The target is the UDP-N-acetylglucosamine transferase subunit ALG13 from Gammaproteobacteria, and the starting design is a helical minibinder of 78 residues that rests its second and third helices against it.

Target sequence: MIFLTTGTQLPFDRLVEALDRWAEVNKECPVFGQIGPGSYKPRHFTFTQWLSPSEYAEHFSKARIVVSHVGMGTIISGLEAGKPLVLMPRLASLGEHRNDHQLGSAEKFSHHASIDIVQDHAALCEKLSIRRQQLESSGVESVSLETSPQLIEKIQQFIEGS

Starting design: MNKAIKLFLEELYKIAEKVKDEDDKELFIDWIEEIRNTLKKDPKSFPFYEDKVILFVRGFLGFTEDAEELKEFFEKYL

Backbone model:
């Protein structure tokens, strides 16, 4: 099962359509999408505009592969859940964002074993094929983020004391 | 939006202002805005984001050259 998420603020019809085209010829692989305020309506998978944080975490947990934009929240959630991420940067030239900051940051993320950066439908299909094949064999790499109870406590104290 | 949520968001914006790489700063600001919009619609989700602060610090430090400034900031408050 694949989880698509595009954030809540901006449409990303190019990515939604690219995955919809992939899903049309890969009907055996279920897809669920959170597509935000986009106008493209996928024909080959179930979707919603918005998810609560707990529903979002549930979809991350059930997914084998996450497809998204280059968003910090998505990257952190995917790495926490130990899931492969296939990410498409938004482009200013296509009116998808005011600037190219996702594209400018994308190269850094491409160095992580669990992250693929794709620019179009063909690349998306190629990376999904590779990641699906890897999941049929054991050895999916995951990145564990360490936590500090002291940091959580200090932030809670700061919030309560103000 | 309650006072604790507002203060939490204000701290995240302060951290974002210390990020030197402009692309990484904008990526982080976009995430803060996403958190703010979600908490406006669903304030009871605040504990979910409270738990994410540590993951944010580790994830962000792993992806940005501004890691030493963020480490110094959190050491001051830890």
């Amino acid at each position: 099962m694949i989880f698509l998420t595009t954030g809540t603020q901006l449409p990303f019809d190019r990515l939604v359509e690219a995955l919809d085209r992939w899903a049309e010829v890969n009907k055996e692989c279920p897809v669920f999408g959170q597509i935000g305020p986009g106008s493209y309506k996928p024909r080959h998978f179930t979707f919603t505009q918005w998810l609560s944080p707990s529903e979002y975490a549930e979809h991350f947990s059930k997914a084998r592969i996450v497809v998204s934009h280059v968003g910090m929240g998505t990257i952190i959630s995917g790495l926490e859940a130990g899931k492969p991420l296939v990410l498409m940067p938004r482009l200013a030239s296509l009116g998808e964002h005011r600037n190219d900051h996702q594209l400018g940051s994308a190269e850094k993320f491409s160095h992580h074993a669990s992250i693929d950066i794709v620019q179009d439908h063909a690349a998306l299909c190629e990376k999904l094929s590779i990641r699906r094949q890897q999941l049929e064999s054991s050895g999916v790499e995951s990145v564990s983020l360490e936590t500090s109870p002291q940091l959580i406590e200090k932030i809670q104290q700061f919030i309560e004391g103000s | 939006m309650n006072k604790a949520i507002k203060l939490f968001l204000e701290e995240l914006y302060k951290i974002a202002e210390k990020v030197k790489d402009e692309d990484d700063k904008e990526l982080f600001i976009d995430w803060i805005e996403e958190i703010r919009n979600t908490l406006k619609k669903d304030p009871k989700s605040f504990p979910f984001y409270e738990d994410k602060v540590i993951l944010f610090v580790r994830g962000f430090l792993g992806f940005t050259e501004d890691a030493e400034e963020l480490k110094e900031f959190f050491e001051k408050y830890l």

On helix 2, binder L27 and W31 cover a largely nonpolar patch around target M72, G73, I76 and F109, joined by F56 and F60 from helix 3. Binder T38, S45, F48 and Y49 gather around target P53. Salt bridges link binder D21 and D24 to target K108, and binder K52 to target E80. Plausible as they may be, all structures and binding effects here are computed, not measured. Residues belong to the binder unless marked as the target's.

Q: What does D21S+E34R do to the starting design?

A: It is predicted to be severely damaging. Loop residue D21 pairs with target K108, while E34 on helix 2 grazes target G7, T8 and Q9. Serine removes one negative charge and arginine reverses the other. The candidate cannot be placed reliably on the target, and neither mutation can be singled out.

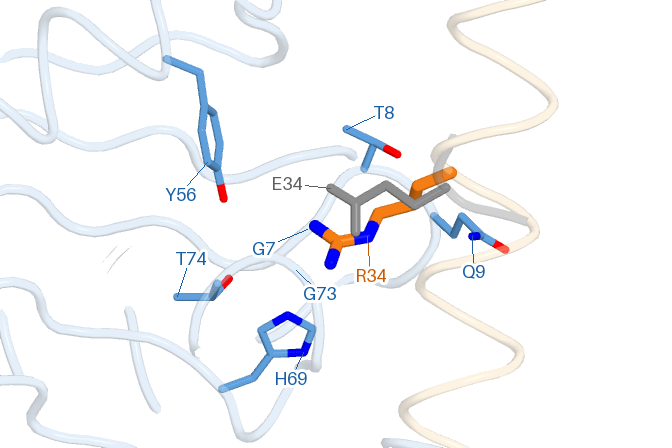
E34R overlaid on the earlier pose near target G7, T8 and Q9, with the old side chain gray, the new one orange and target residues blue. Only one of the repeated predictions is pictured each time, with dashes for its possible hydrogen bonds; the text goes by what most predictions agree on, which may be fewer bonds.

Q: How does E34R+L78M compare with the start?

A: It underperforms heavily in silico, again without a dependable binding mode. L78, at the chain's end, has no lasting target contact. Suspicion falls on the shared E34R, whose long cationic side chain may not suit the loop around target T8, though it is not tested alone.

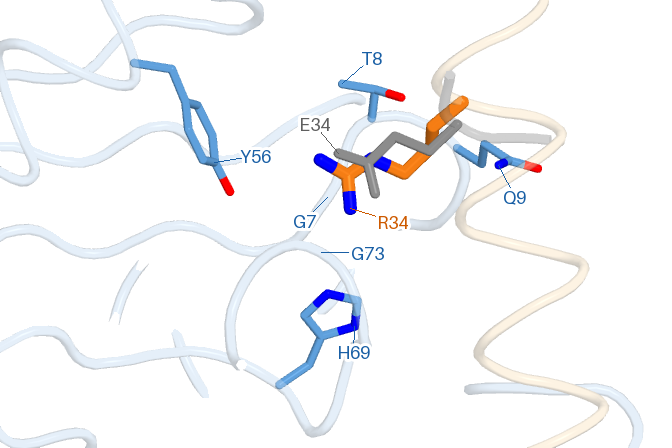
E34R superimposed on the earlier pose, beside target G7, T8, Q9 and Y56.

Q: What happens with D42P, in the loop between helices 2 and 3?

A: The prediction is strongly damaging. D42 lies against target W50, and with proline the binder's position becomes uncertain. Aspartate may help shape this turn through hydrogen bonds that a nonpolar side chain cannot make.

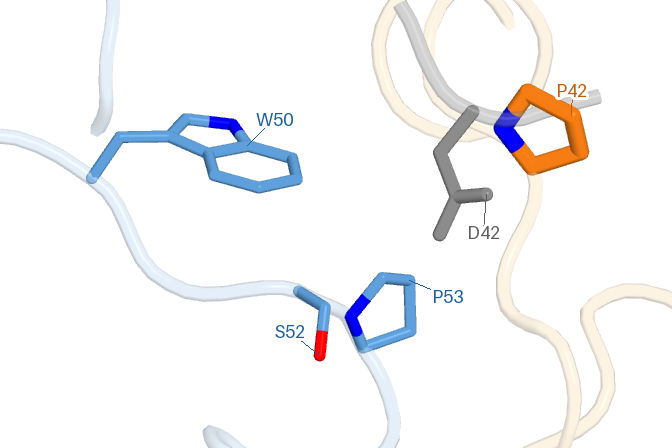
D42P laid over the earlier pose, with target W50, S52 and P53.

Q: How does F8K+E34L fare?

A: This candidate underperforms the start by a wide margin in silico, and no reliable complex emerges. F8 on helix 1 makes no steady target contact, so lysine might disturb the binder's own packing. Leucine, like arginine, removes the acid near target T8. That repeated loss suggests E34 matters, without proving it.

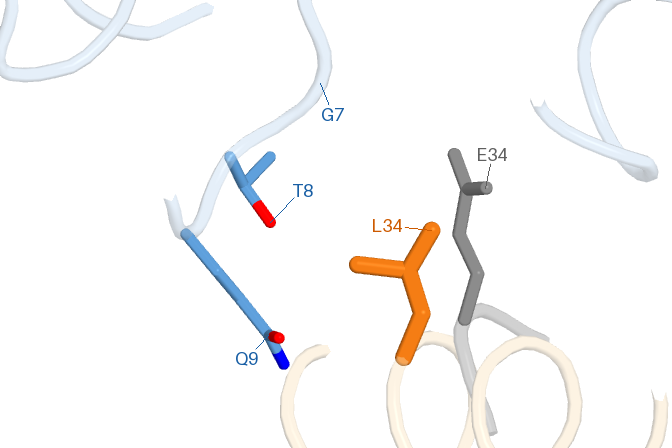
E34L next to target G7, T8 and Q9.

Q: What follows from V19I, in the loop before helix 2?

A: It is predicted to be advantageous, and the candidate becomes the current lead. Neither valine nor isoleucine keeps contact with the target. Elsewhere, L55 gains packing with target I152 and F60 with target I159, while Y49 leaves target P53. The extra carbon may adjust the binder's internal packing and thereby the seating of helix 3.

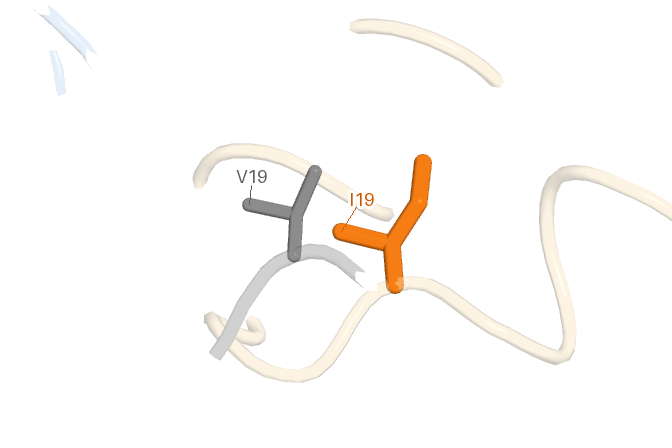
V19I, with no target residue near enough to draw.

Q: With V19I in place, what does F48Y do?

A: It is predicted to be tolerated, about level with the current lead, and is not kept. Either ring on helix 3 rests on target P53, so the added hydroxyl appears to offer little. N37 loses a hydrogen bond to target Q9 at no evident net cost.

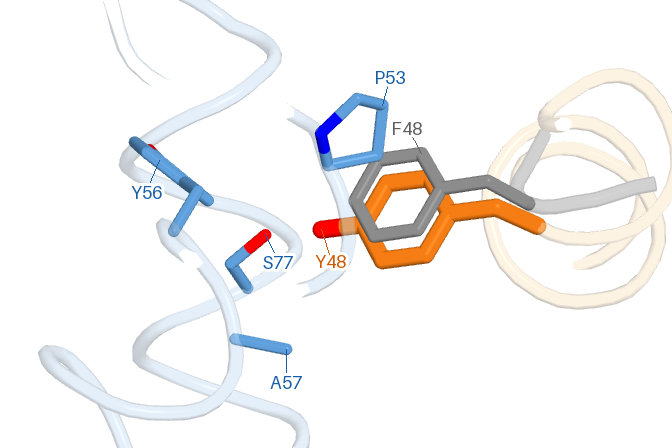
F48Y among target P53, Y56, A57 and S77.

Q: Where does W31F+L55K stand?

A: It underperforms the current lead in silico. W31 spans target M72, G73 and I76, whereas the smaller phenylalanine keeps only the glycine. On helix 3, L55 in this lead meets target L151, I152 and I155; lysine trades them for a salt bridge with target E80. Both mutations give up nonpolar packing, and either could be responsible.

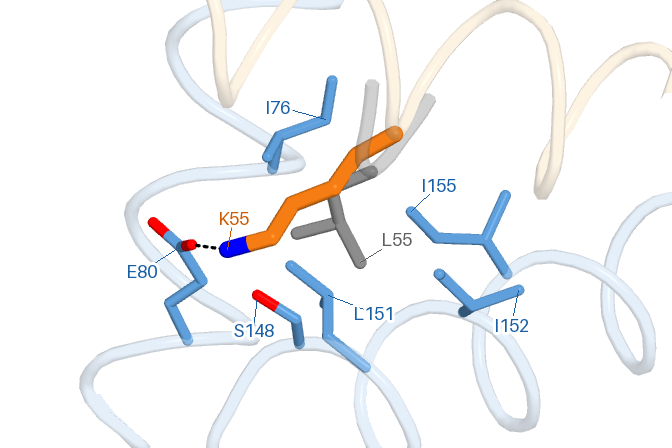
L55K with target E80, L151, I152 and I155.

Q: What is the effect of D66E+E75R, both on helix 4?

A: The candidate outperforms the current lead in silico and replaces it. Neither position holds a target contact before or after, so the contacts do not explain the gain. Glutamate generally suits helices better than aspartate, and arginine shifts the binder's charge, but these are only possible reasons.

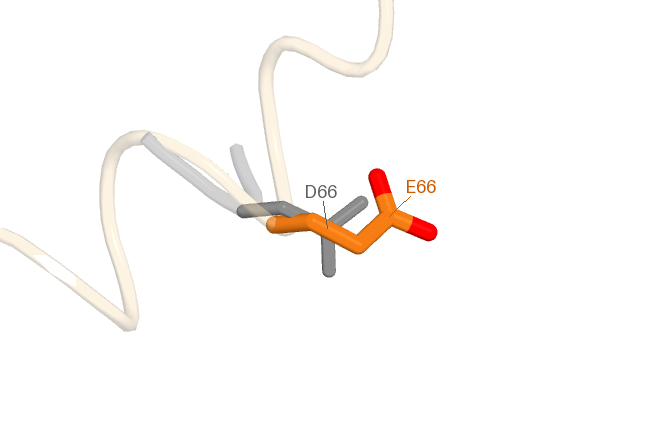
D66E, too far from the target for any of its residues to appear.

Q: How does this lead respond to W31V+F48I?

A: The pair is predicted to be very damaging. W31 covers target M72, G73 and I76, and F48 sits on target P53; without these rings, no trustworthy placement is found. Smaller, beta-branched side chains probably cannot fill the same space and may weaken their helices too. Their separate effects are unknown.

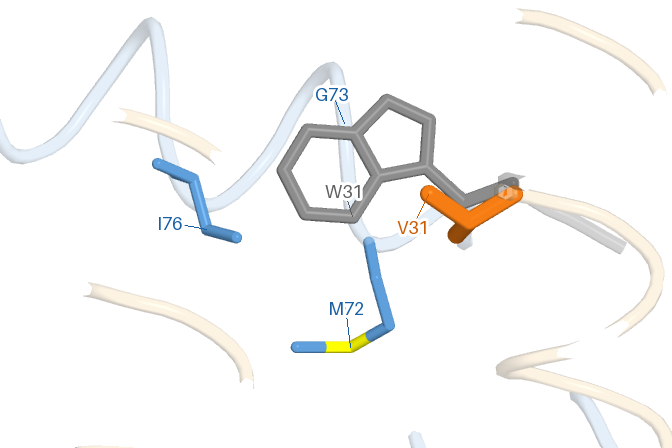
W31V facing target M72, G73 and I76.

Q: What comes of D24Q+K52Y?

A: In silico, it underperforms the current lead. D24 on helix 2 hydrogen-bonds to target S105 and pairs with target K108, while glutamine merely brushes that serine. Tyrosine at 52 lies against target I76, S77 and E80 but cannot form lysine's salt bridge to the glutamate. New contacts from E34 to target G7 and T8 apparently do not compensate. Which mutation costs more is unresolved.

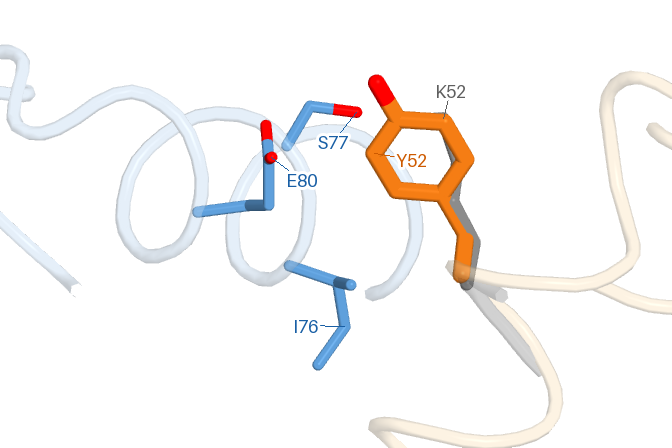
K52Y alongside target I76, S77 and E80.

Q: What does D42L do in the loop after helix 2?

A: A large loss is predicted. D42 now only skims target W50, S52 and P53, yet leucine leaves the binder without a well-defined position. Such light contacts hardly explain this. Together with D42P, the result suggests that aspartate supports the turn itself.

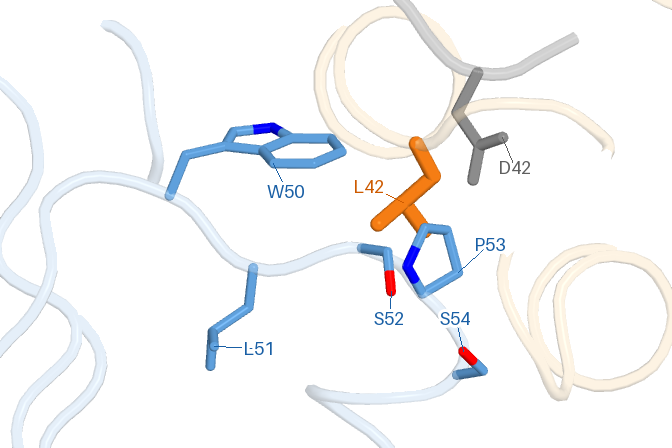
D42L overlaid on the earlier pose, near target W50, S52 and P53.

Q: How does S45K+F60I, at opposite ends of helix 3, perform?

A: It falls far below the current lead in silico. Lysine retains serine's contact with target P53, though K41 loses target W50. F60 reaches target M72, F109, I155 and I159, whereas isoleucine only grazes target I76. Losing a ring that bridges several target helices is the likelier cause, although the pair does not isolate it.

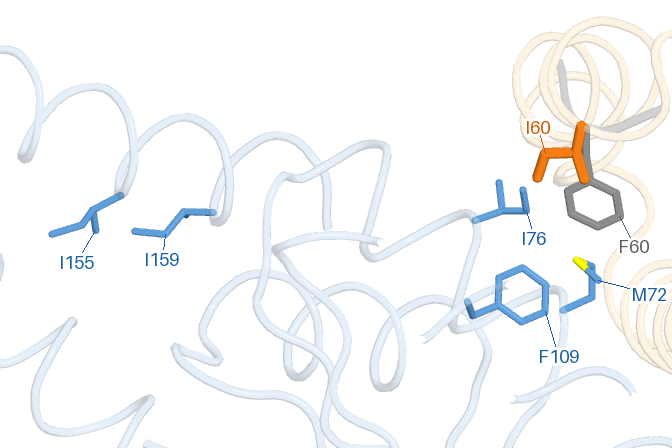
F60I amid target M72, I76, F109, I155 and I159.

Q: What is the outcome of D24L+F46L?

A: The combination is predicted to be advantageous and becomes the current lead. L24 gives up the bonds to target S105 and K108, touching them and target M72 only lightly. Position 46 on helix 3 has no steady target contact either way.

Helix 2 rearranges its contacts: D23 exchanges a hydrogen bond to target H101 for a backbone one to target S105, which L27 leaves. D30 gains a salt bridge with target R98 and a hydrogen bond to target H101. These gains may outweigh the losses, but neither mutation earns sole credit. The salt bridge from D24 is evidently dispensable here.

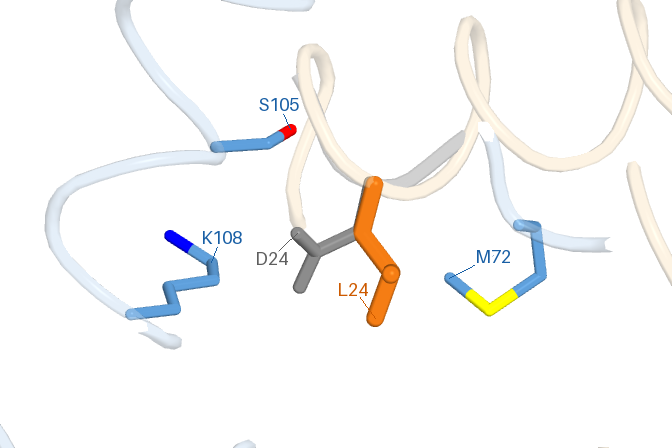
D24L near target M72, S105 and K108.

Q: How does W31N+L55Q compare with this lead?

A: It underperforms drastically in silico. Asparagine keeps target M72 but loses target G73 and I76. Glutamine leaves target I155 to hydrogen-bond with target E80, and the bridge from D30 to target R98 also disappears. Polar amides seem poor substitutes on this greasy surface, though their individual costs cannot be separated.

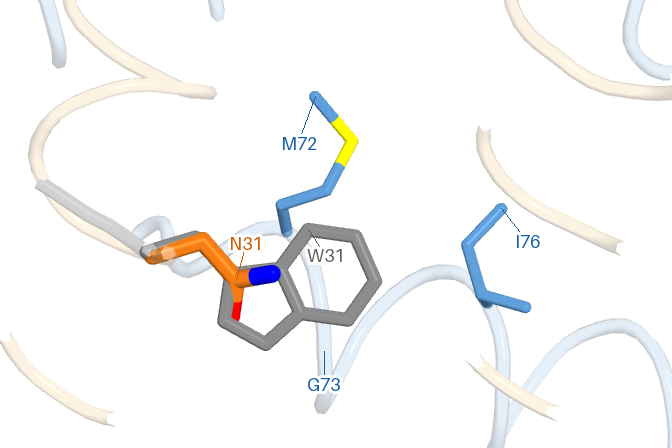
W31N opposite target M72, G73 and I76.

Q: What about D30L+L61I?

A: This candidate is predicted to be damaging. D30 on helix 2 hydrogen-bonds to target H97 and H101 and pairs with target R98; leucine only leans on target H97. Position 61 on helix 3 stays out of steady contact, so the lost polar network is the more plausible cause. D51 also approaches the like-charged target E80.

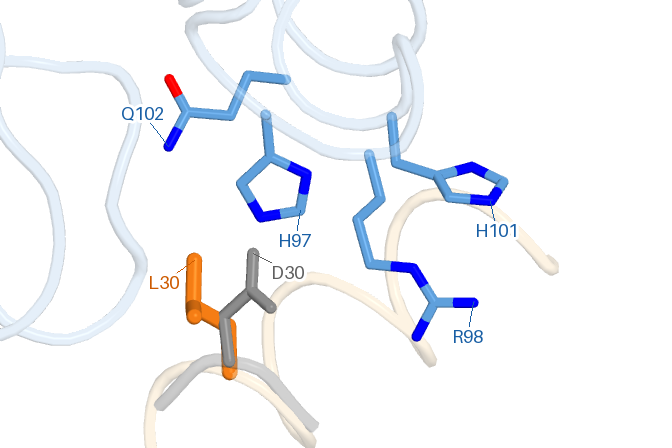
D30L beside target H97, R98, H101 and Q102.

Q: What results from K52N+L61Y?

A: It underperforms the current lead in silico. The short, neutral asparagine still touches target I76 but loses the salt bridge with target E80, and Y61 scarcely reaches target Q156 and I159. D23 gains a bridge to target K108, while L27 loses target F109. As with K52Y, the missing positive charge may matter, but a second mutation clouds the inference.

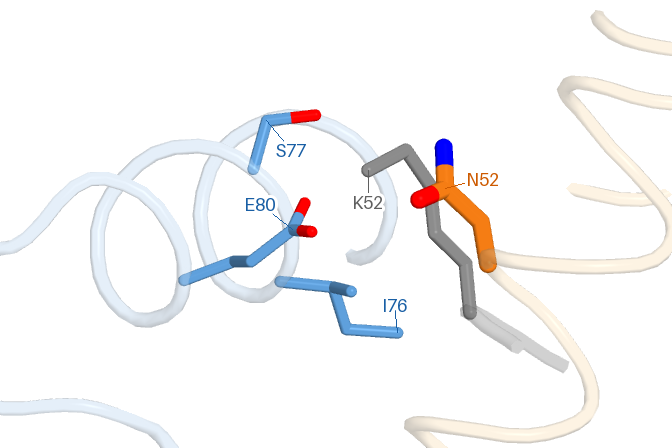
K52N with target I76, S77 and E80.

Q: What does S45W do at the start of helix 3?

A: It is predicted to be damaging. Serine touches target P53; tryptophan adds target S52 and Y56, plus a hydrogen bond to the backbone of target L51. However, T38 shifts from target P53 to target T8, and L27 and D30 lose contacts with target H101. The bulky ring may win its local contacts by displacing helix 2.

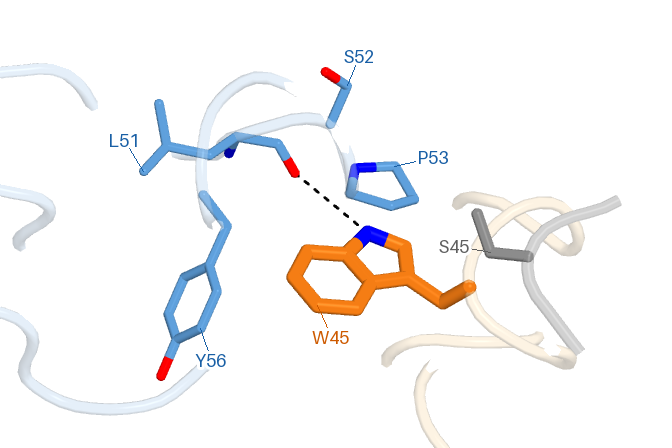
S45W against target L51, S52, P53 and Y56.

Q: How does L55K fare by itself?

A: In silico, it underperforms the current lead. Lysine exchanges packing on target I155 for contact with target L151 and a salt bridge to target E80. Meanwhile K52 and F60 lose target I76, F60 also loses target L79, and D51 nears the like charge of target E80. The new bridge apparently does not repay the disturbed hydrophobic packing, consistent with the other polar replacements here.

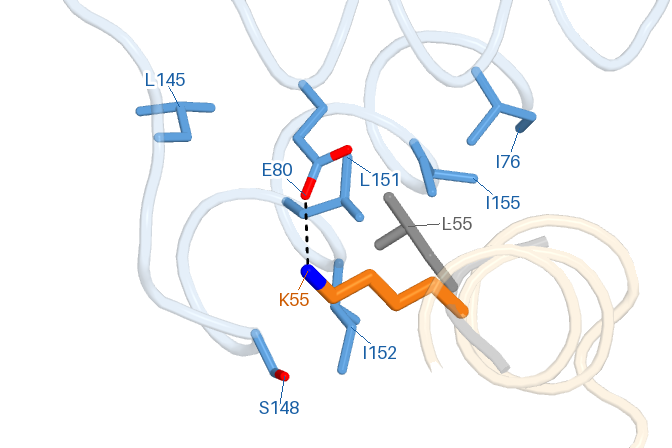
L55K among target I76, E80, L151 and I155.

The best design overall carries V19I+D24L+F46L+D66E+E75R. It far outperforms the start in silico, and its interface is predicted with confidence.

Final design: MNKAIKLFLEELYKIAEKIKDEDLKELFIDWIEEIRNTLKKDPKSLPFYEDKVILFVRGFLGFTEEAEELKEFFRKYL

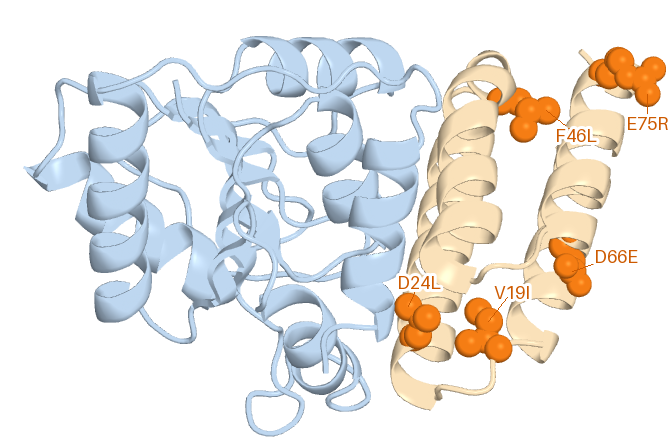
The final complex, with the target pale blue, the binder pale orange and side chains that differ from the start as orange spheres.

Against this target, the predictions favor a hydrophobic center: large aromatics at binder W31 and F60, supported by L27, L55 and F56, covering target M72, I76, F109, I155 and I159. Around it they favor matched charges, especially an acid at 30 facing target H97, R98 and H101, and lysine at 52 facing target E80. Near target P53, serine is preferred to tryptophan at 45, and phenylalanine or tyrosine serves at 48.

The predictions argue against replacing D42 with a nonpolar residue or L55 with lysine. Less certainly, because the evidence comes from paired mutations, they disfavor shrinking W31 or F60 and removing the charges at 30, 34 or 52. All the predicted gains come from mutations at the rim of the interface or away from it, with the central side chains preserved.